# Fitting a minibinder to an acidic site on a DUF7344 protein

The site on this DUF7344 domain-containing protein from Natrialbaceae poses a problem of solvation. It is crowded with aspartates and glutamates, with only scattered nonpolar and basic side chains, and a binder has to compensate every charged group that it takes away from water. All structures and outcomes here were computed, so treat them as plausible predictions that no experiment has checked.

Target sequence: MNAESLDVVYGLLSEARRRYVLYYFLDNEHANIDGLSLQIAAWERDLTVDAVSEDHKQTVMLSLIHSHLPKLADHRLVEYDDRTGDVIADDEFDDIRSTVSRARTDDEQVEVTGDSKESFLYSEPLARSANNDQSD

Starting binder, 87 residues: SDDDDYDVTKEGIRRLIRRIARLIPLIPEEDRRMTRRILERIGKVMREKSDAELSRQQLENSVNQLRYLLPMVREWVPEGEREQAQQ

Co-folded model of the target and the binder:
Amino acid sequence: MNAESLDVVYGLLSEARRRYVLYYFLDNEHANIDGLSLQIAAWERDLTVDAVSEDHKQTVMLSLIHSHLPKLADHRLVEYDDRTGDVIADDEFDDIRSTVSRARTDDEQVEVTGDSKESFLYSEPLARSANNDQSD
Amino acid sequence: SDDDDYDVTKEGIRRLIRRIARLIPLIPEEDRRMTRRILERIGKVMREKSDAELSRQQLENSVNQLRYLLPMVREWVPEGEREQAQQ
Repeated sequence: MNAESLDVVYGLLSEARRRYVLYYFLDNEHANIDGLSLQIAAWERDLTVDAVSEDHKQTVMLSLIHSHLPKLADHRLVEYDDRTGDVIADDEFDDIRSTVSRARTDDEQVEVTGDSKESFLYSEPLARSANNDQSD
Repeated sequence: SDDDDYDVTKEGIRRLIRRIARLIPLIPEEDRRMTRRILERIGKVMREKSDAELSRQQLENSVNQLRYLLPMVREWVPEGEREQAQQ
């Protein structure tokens, strides 16, 4: 990979929301834009999809449609059909799959070793979120 | 039948791919390319990875993607041609 291509790849990886799109396609080949936006919104706040607010999902979706998917599509990493809302991994994604996989691993390692004491991984109670959902 | 469980196996995934592929000649021309691309991407994973290389999660993801896609492609078949699509 030449220096221009490496700069492009790291530029694409510099935005967390673009990384989440690429992480999704490590394990998947297709999404609808609505479902993809919901999944990314859930990942951003460490929530289940049922707990994601409509405002947050819509904010993610607009950023994907107007910024992130066009950038990824310019490099043939994804293909987005705005008529149907279909998003697929495109042919150039296979060339960067190992780099994206390393980035996902690095994101997880930083989170685990960051400010938290040893994470017990995943059994954090949702009750703390539910107690703070009153906005009226 | 349409209510049967979809097997989370390579064989189950190939059956779903074939069901959707039979609908492609019946949908509008502008929808055929993307539908073929989706099936080709999923099919490539099933051909290129051995059973040992495929995780249960990857098989479930593929089944779920195809289960989402099938009814959408069926809705794209014009009403006058849906009898043929049921064959």

The binder began with helices 2 and 3 against the target. Each step changed the parent sequence, meaning the best binder up to that point.

## The charged flanks and helix 3

Step 1 combined Asp31 to Tyr with Arg41 to Tyr, and predicted binding dropped sharply. Binder Asp31 had formed a salt bridge with target Arg83, while Arg41 had paired with target Glu29 and Asp94 and hydrogen-bonded to the backbone of Ala89. With both charges gone, no reliable placement emerged for the binder. Lost charge pairing was a reasonable suspect, but neither tyrosine could be blamed individually.

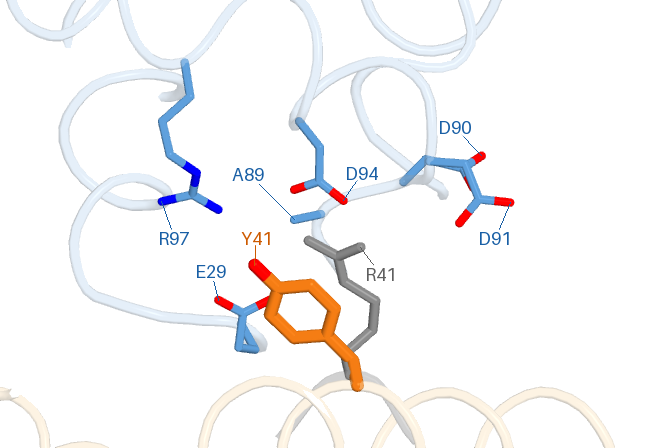
Arg41 to Tyr near target Glu29, Ala89 and Asp94, with the old side chain gray, the new one orange and target residues blue. Throughout, dashed lines are the polar contacts of just the one model drawn; the text counts only contacts that most of the models share.

After step 2, Arg37 to Lys with Asn61 to Arg, the interface was plausibly less stable. On helix 2, Lys37 still reached target Glu79, Asp90 and Ile88, but not Asp91. On helix 3, Asn61 had hydrogen-bonded to target Asn28 and the backbone of Asp27, whereas arginine only grazed Asn28 and Glu118. The binder shifted, and its Gln65 also lost a hydrogen bond to Asn28. Either substitution could have contributed.

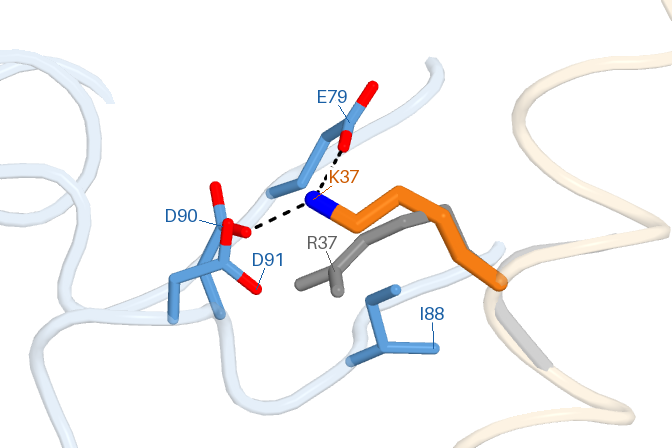
Arg37 to Lys beside target Glu79, Ile88, Asp90 and Asp91.

Step 3 was Trp76 to Asn, and predicted affinity improved. The tryptophan on helix 3 had rested on target Thr84, while asparagine made no lasting contact. The binder moved, and its Glu30 stopped packing against target Arg83. Perhaps the bulky ring had constrained the fit, though the contacts did not explain the gain. Asn76 entered the parent sequence.

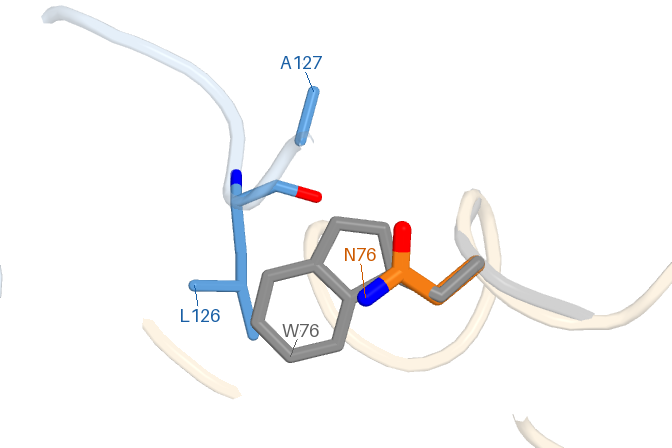
Trp76 to Asn, shown with target Leu126 and Ala127.

## The middle of helix 2 and the periphery

Step 4, Ile38 to Ser, was a probable impairment, and a large one. Binder Ile38 had packed against target His30 and Ile88, which serine could hardly reach. Nearby, binder Met34 lost touch with target Asp86. A small hydroxyl side chain presumably left this rare nonpolar patch poorly covered.

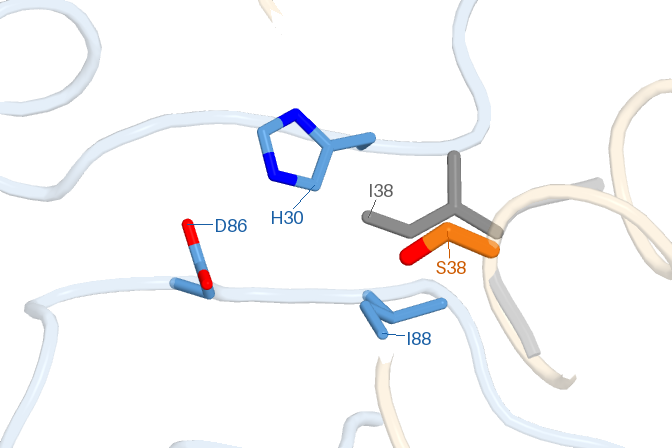
Ile38 to Ser opposite target His30, Asp86 and Ile88.

When step 5 introduced Glu75 to Ala, the model showed essentially steady binding. Neither side chain at this helix 3 position held a contact with the target. Removing a negative charge so far from the acidic surface apparently mattered little.

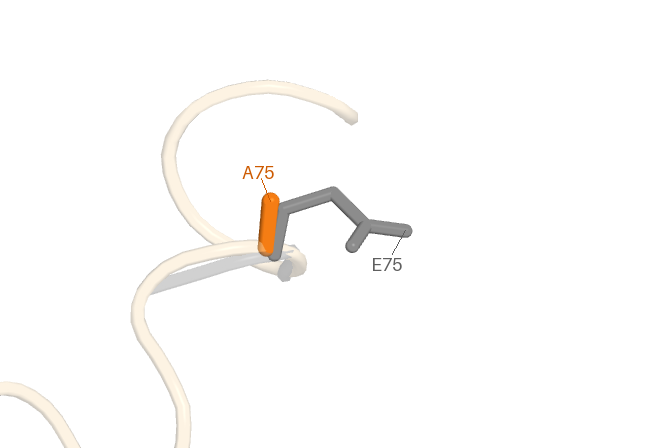
Glu75 to Ala, with no target residue close enough to draw.

The short version for step 6, Asn64 to Gln, was likely no change. Asparagine, on helix 3, had only brushed target Tyr122, and the longer amide found no regular partner, so little was at stake.

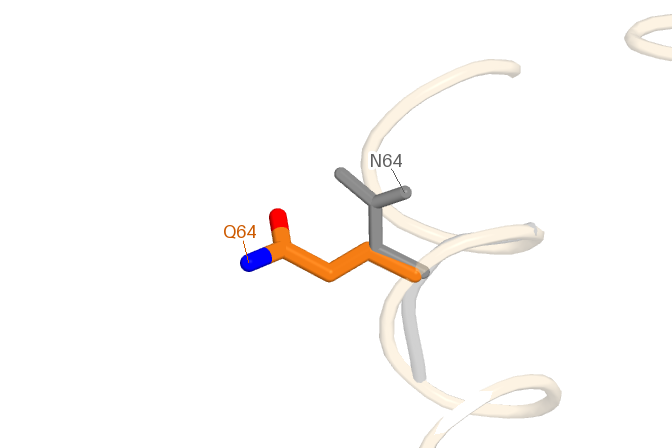
Asn64 to Gln, with no target residue within drawing range.

Given Arg41 to Met in step 7, predicted binding fell steeply. Methionine packed on target Glu29 and Ile88, but could not reproduce the salt bridges to Glu29 and Asp94 or the hydrogen bond to the Ala89 backbone. As the binder shifted, its Lys44 lost target Asp94 and its Asn61 lost Asn28. Arginine's charged head evidently earned its place, despite the like charge of target Arg97 nearby.

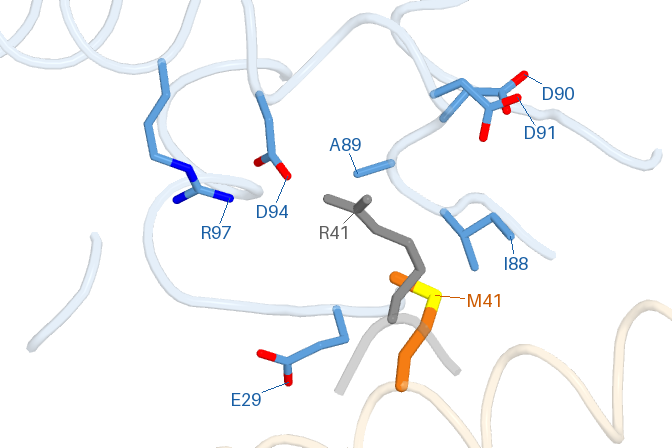
Arg41 to Met among target Glu29, Ile88, Ala89, Asp94 and Arg97.

Step 8 paired Met34 to Glu with Ile38 to Thr, and the modelled interface was far less stable. Binder Met34 had lain across target Glu79, Asp86 and Ile88, next to where Ile38 met His30 and Ile88. Neither replacement kept a steady contact, and the binder took up a different position. Making both residues polar probably undid the nonpolar center, although this step could not apportion the damage.

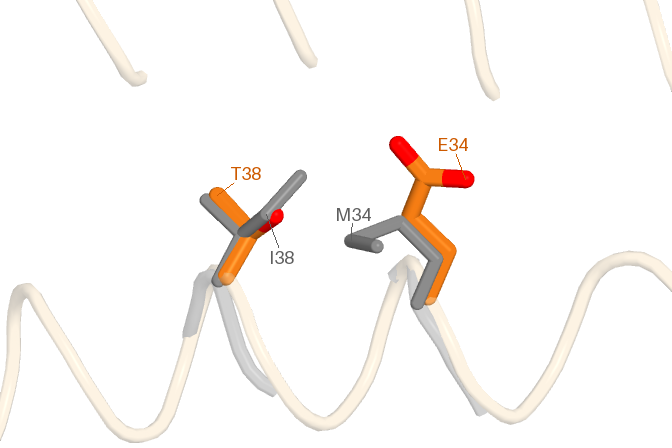
Met34 to Glu and Ile38 to Thr, with no target residue near enough to show.

## Along the contact face of helix 2

Step 9 combined Arg37 to Lys with Arg41 to Met, and predicted affinity was reduced. Lysine again held target Glu79, Asp90 and Ile88 while missing Asp91. Methionine lay against target Glu29 and Ala89 without any salt bridge. The loss was milder than with Met41 alone, for no reason obvious from the contacts, so it was not evidence against lysine itself.

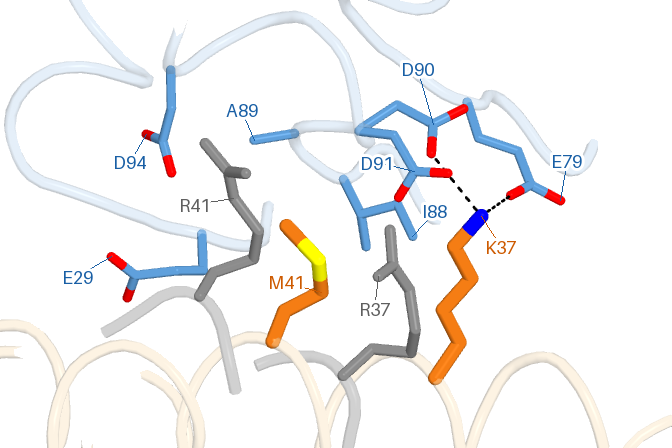
Arg37 to Lys and Arg41 to Met facing target Glu29, Glu79, Ile88, Asp90, Asp91 and Asp94.

Asp31 to Glu, in step 10, was a probable impairment. Both acids formed a salt bridge with target Arg83, so the contacts offered no clear cause. The binder did shift, and the extra methylene may have made the pairing less well spaced or costlier to hold still.

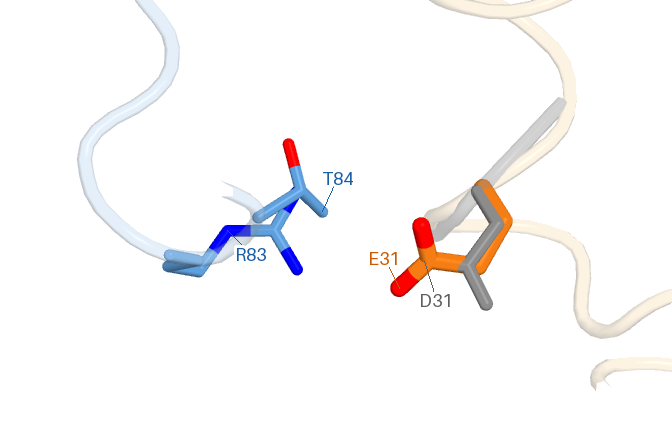
Asp31 to Glu next to target Arg83 and Thr84.

With Met34 to Glu alone in step 11, the prediction was much looser binding. The packing on target Glu79, Asp86 and Ile88 disappeared, and the binder again docked differently. Methionine could lie among those acids without repelling them, whereas a carboxylate would face like charges. This substitution was therefore enough for a loss like that of step 8, even with Ile38 intact.

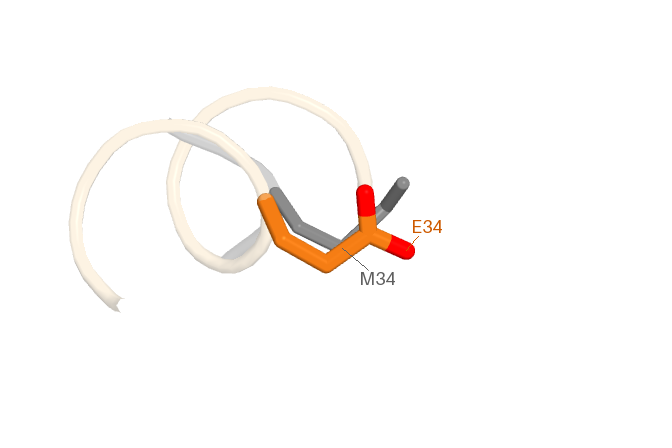
Met34 to Glu, with no target residue close enough to appear.

For step 12, Ile38 to Val, the short version was likely worse binding. Valine still touched target His30 and Ile88, but binder Met34 slipped off target Glu79, and binder Tyr68 moved from His30 to Ser119. The penalty was smaller than with serine, suggesting that nonpolar character helped and that isoleucine's extra carbon mattered too.

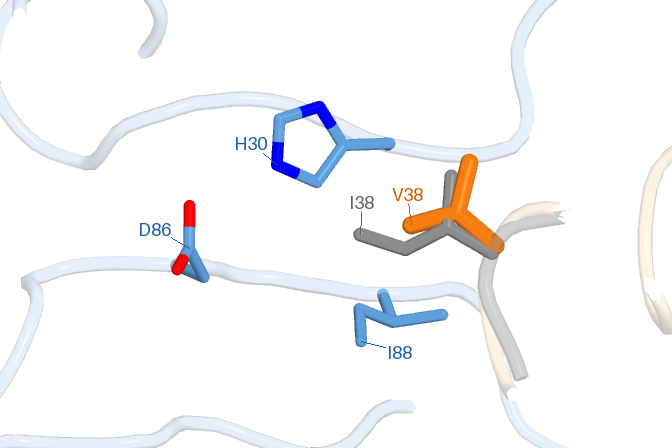
Ile38 to Val against target His30, Asp86 and Ile88.

## Helix 3 and its surroundings

Computed binding dropped heavily in step 13, given Asn61 to His. The hydrogen bonds to target Asn28 and the Asp27 backbone vanished, and histidine settled against target Leu121 instead. Binder Tyr68 also came off target His30. Since arginine had lost the same bonds in step 2, this target loop seemed to suit a compact amide better than a larger polar group.

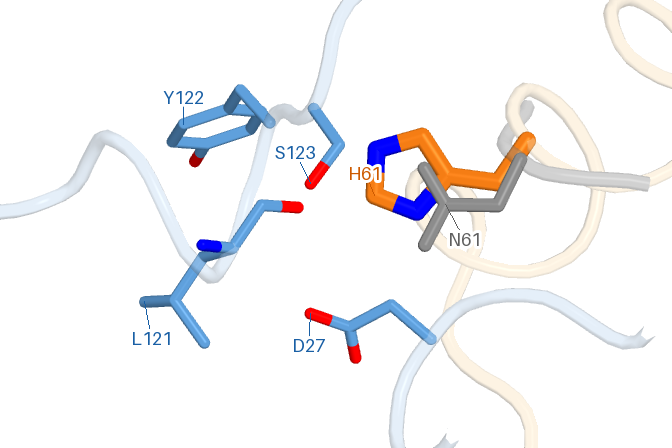
Asn61 to His with target Asp27, Leu121, Tyr122 and Ser123.

After Val73 to Asp in step 14, the interface was plausibly less stable. Neither residue had a persistent target contact, so no lost interaction accounted for it. Aspartate is a poor helix former and costly to bury, and it may have disturbed the binder's own helix 3.

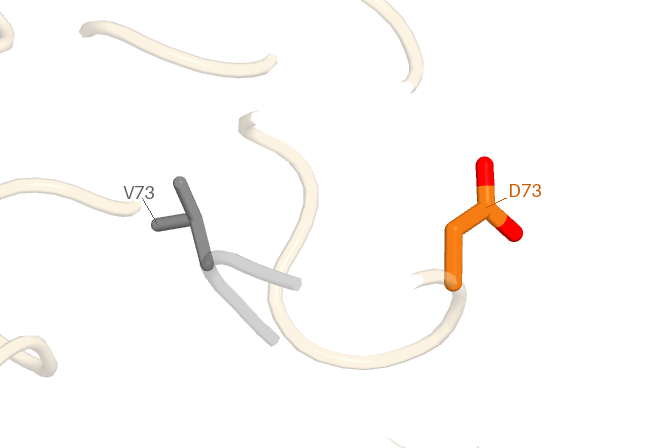
Val73 to Asp, with no target residue near enough to draw.

Step 15 brought Ile42 to Phe together with Gln58 to Arg, and predicted affinity improved. On helix 2, Ile42 had packed on target Glu29, and phenylalanine extended that coverage to His30. On helix 3, Gln58 had scarcely met target Asp27, whereas arginine lay against it and formed a salt bridge with Glu29, albeit close to target Arg97.

The binder also resettled, with its Glu30 packing on target Arg83 again and its Met34 trading Glu79 for Asp81. Target Asp91 changed partners from binder Arg37 to Lys44, and binder Arg41 stopped packing on Glu29 but kept their salt bridge. The wider ring and the added charge were both plausible contributors, and neither was tested alone. Both joined the parent sequence.

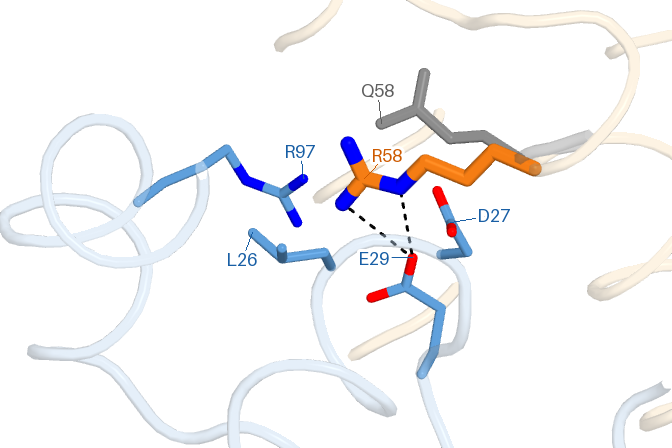
Gln58 to Arg beside target Leu26, Asp27, Glu29 and Arg97.

Step 16, Pro28 to Arg, was a probable wash. This binder loop position made no stable target contact with either residue. Binder Arg33 gained a salt bridge to target Asp81, but no clear benefit followed, and the proline stayed.

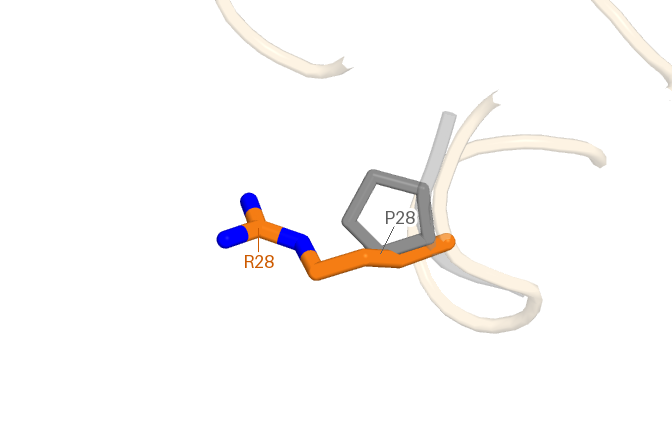
Pro28 to Arg, with no target residue in drawing range.

## The whole interface

The best design carried Ile42 to Phe, Gln58 to Arg and Trp76 to Asn. Its predicted binding was far better than that of the starting binder, and its interface was modelled with confidence.

Final binder: SDDDDYDVTKEGIRRLIRRIARLIPLIPEEDRRMTRRILERFGKVMREKSDAELSRQRLENSVNQLRYLLPMVRENVPEGEREQAQQ

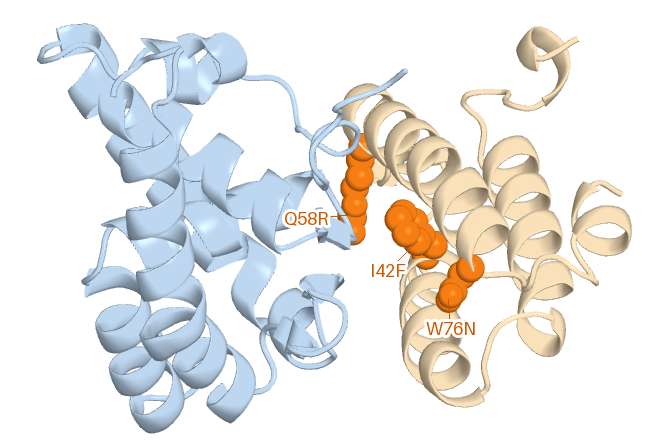
The final complex, with the target pale blue, the binder pale orange and side chains that differ from the start as orange spheres.

The predictions favored a nonpolar center on helix 2, with binder Met34 and Ile38 covering target Ile88 and its neighbors. Around it they favored matched charges: binder Arg41 for target Glu29 and Asp94, and the short Asp31 for target Arg83. Binder Arg33, Arg37 and Lys44 met target Glu79, Asp90 and Asp91, though none was varied alone.

Along the target stretch from Asp27 to His30, the model preferred the small amide of binder Asn61, with Gln65 supplying further hydrogen bonds. It also favored Phe42 and Arg58 as a pair, and asparagine over tryptophan at binder position 76.

On these predictions, the things to avoid in the binder were an acid at 34 or 73, a smaller or polar residue at 38, a neutral one at 41, a longer acid at 31 and a bulkier side chain at 61.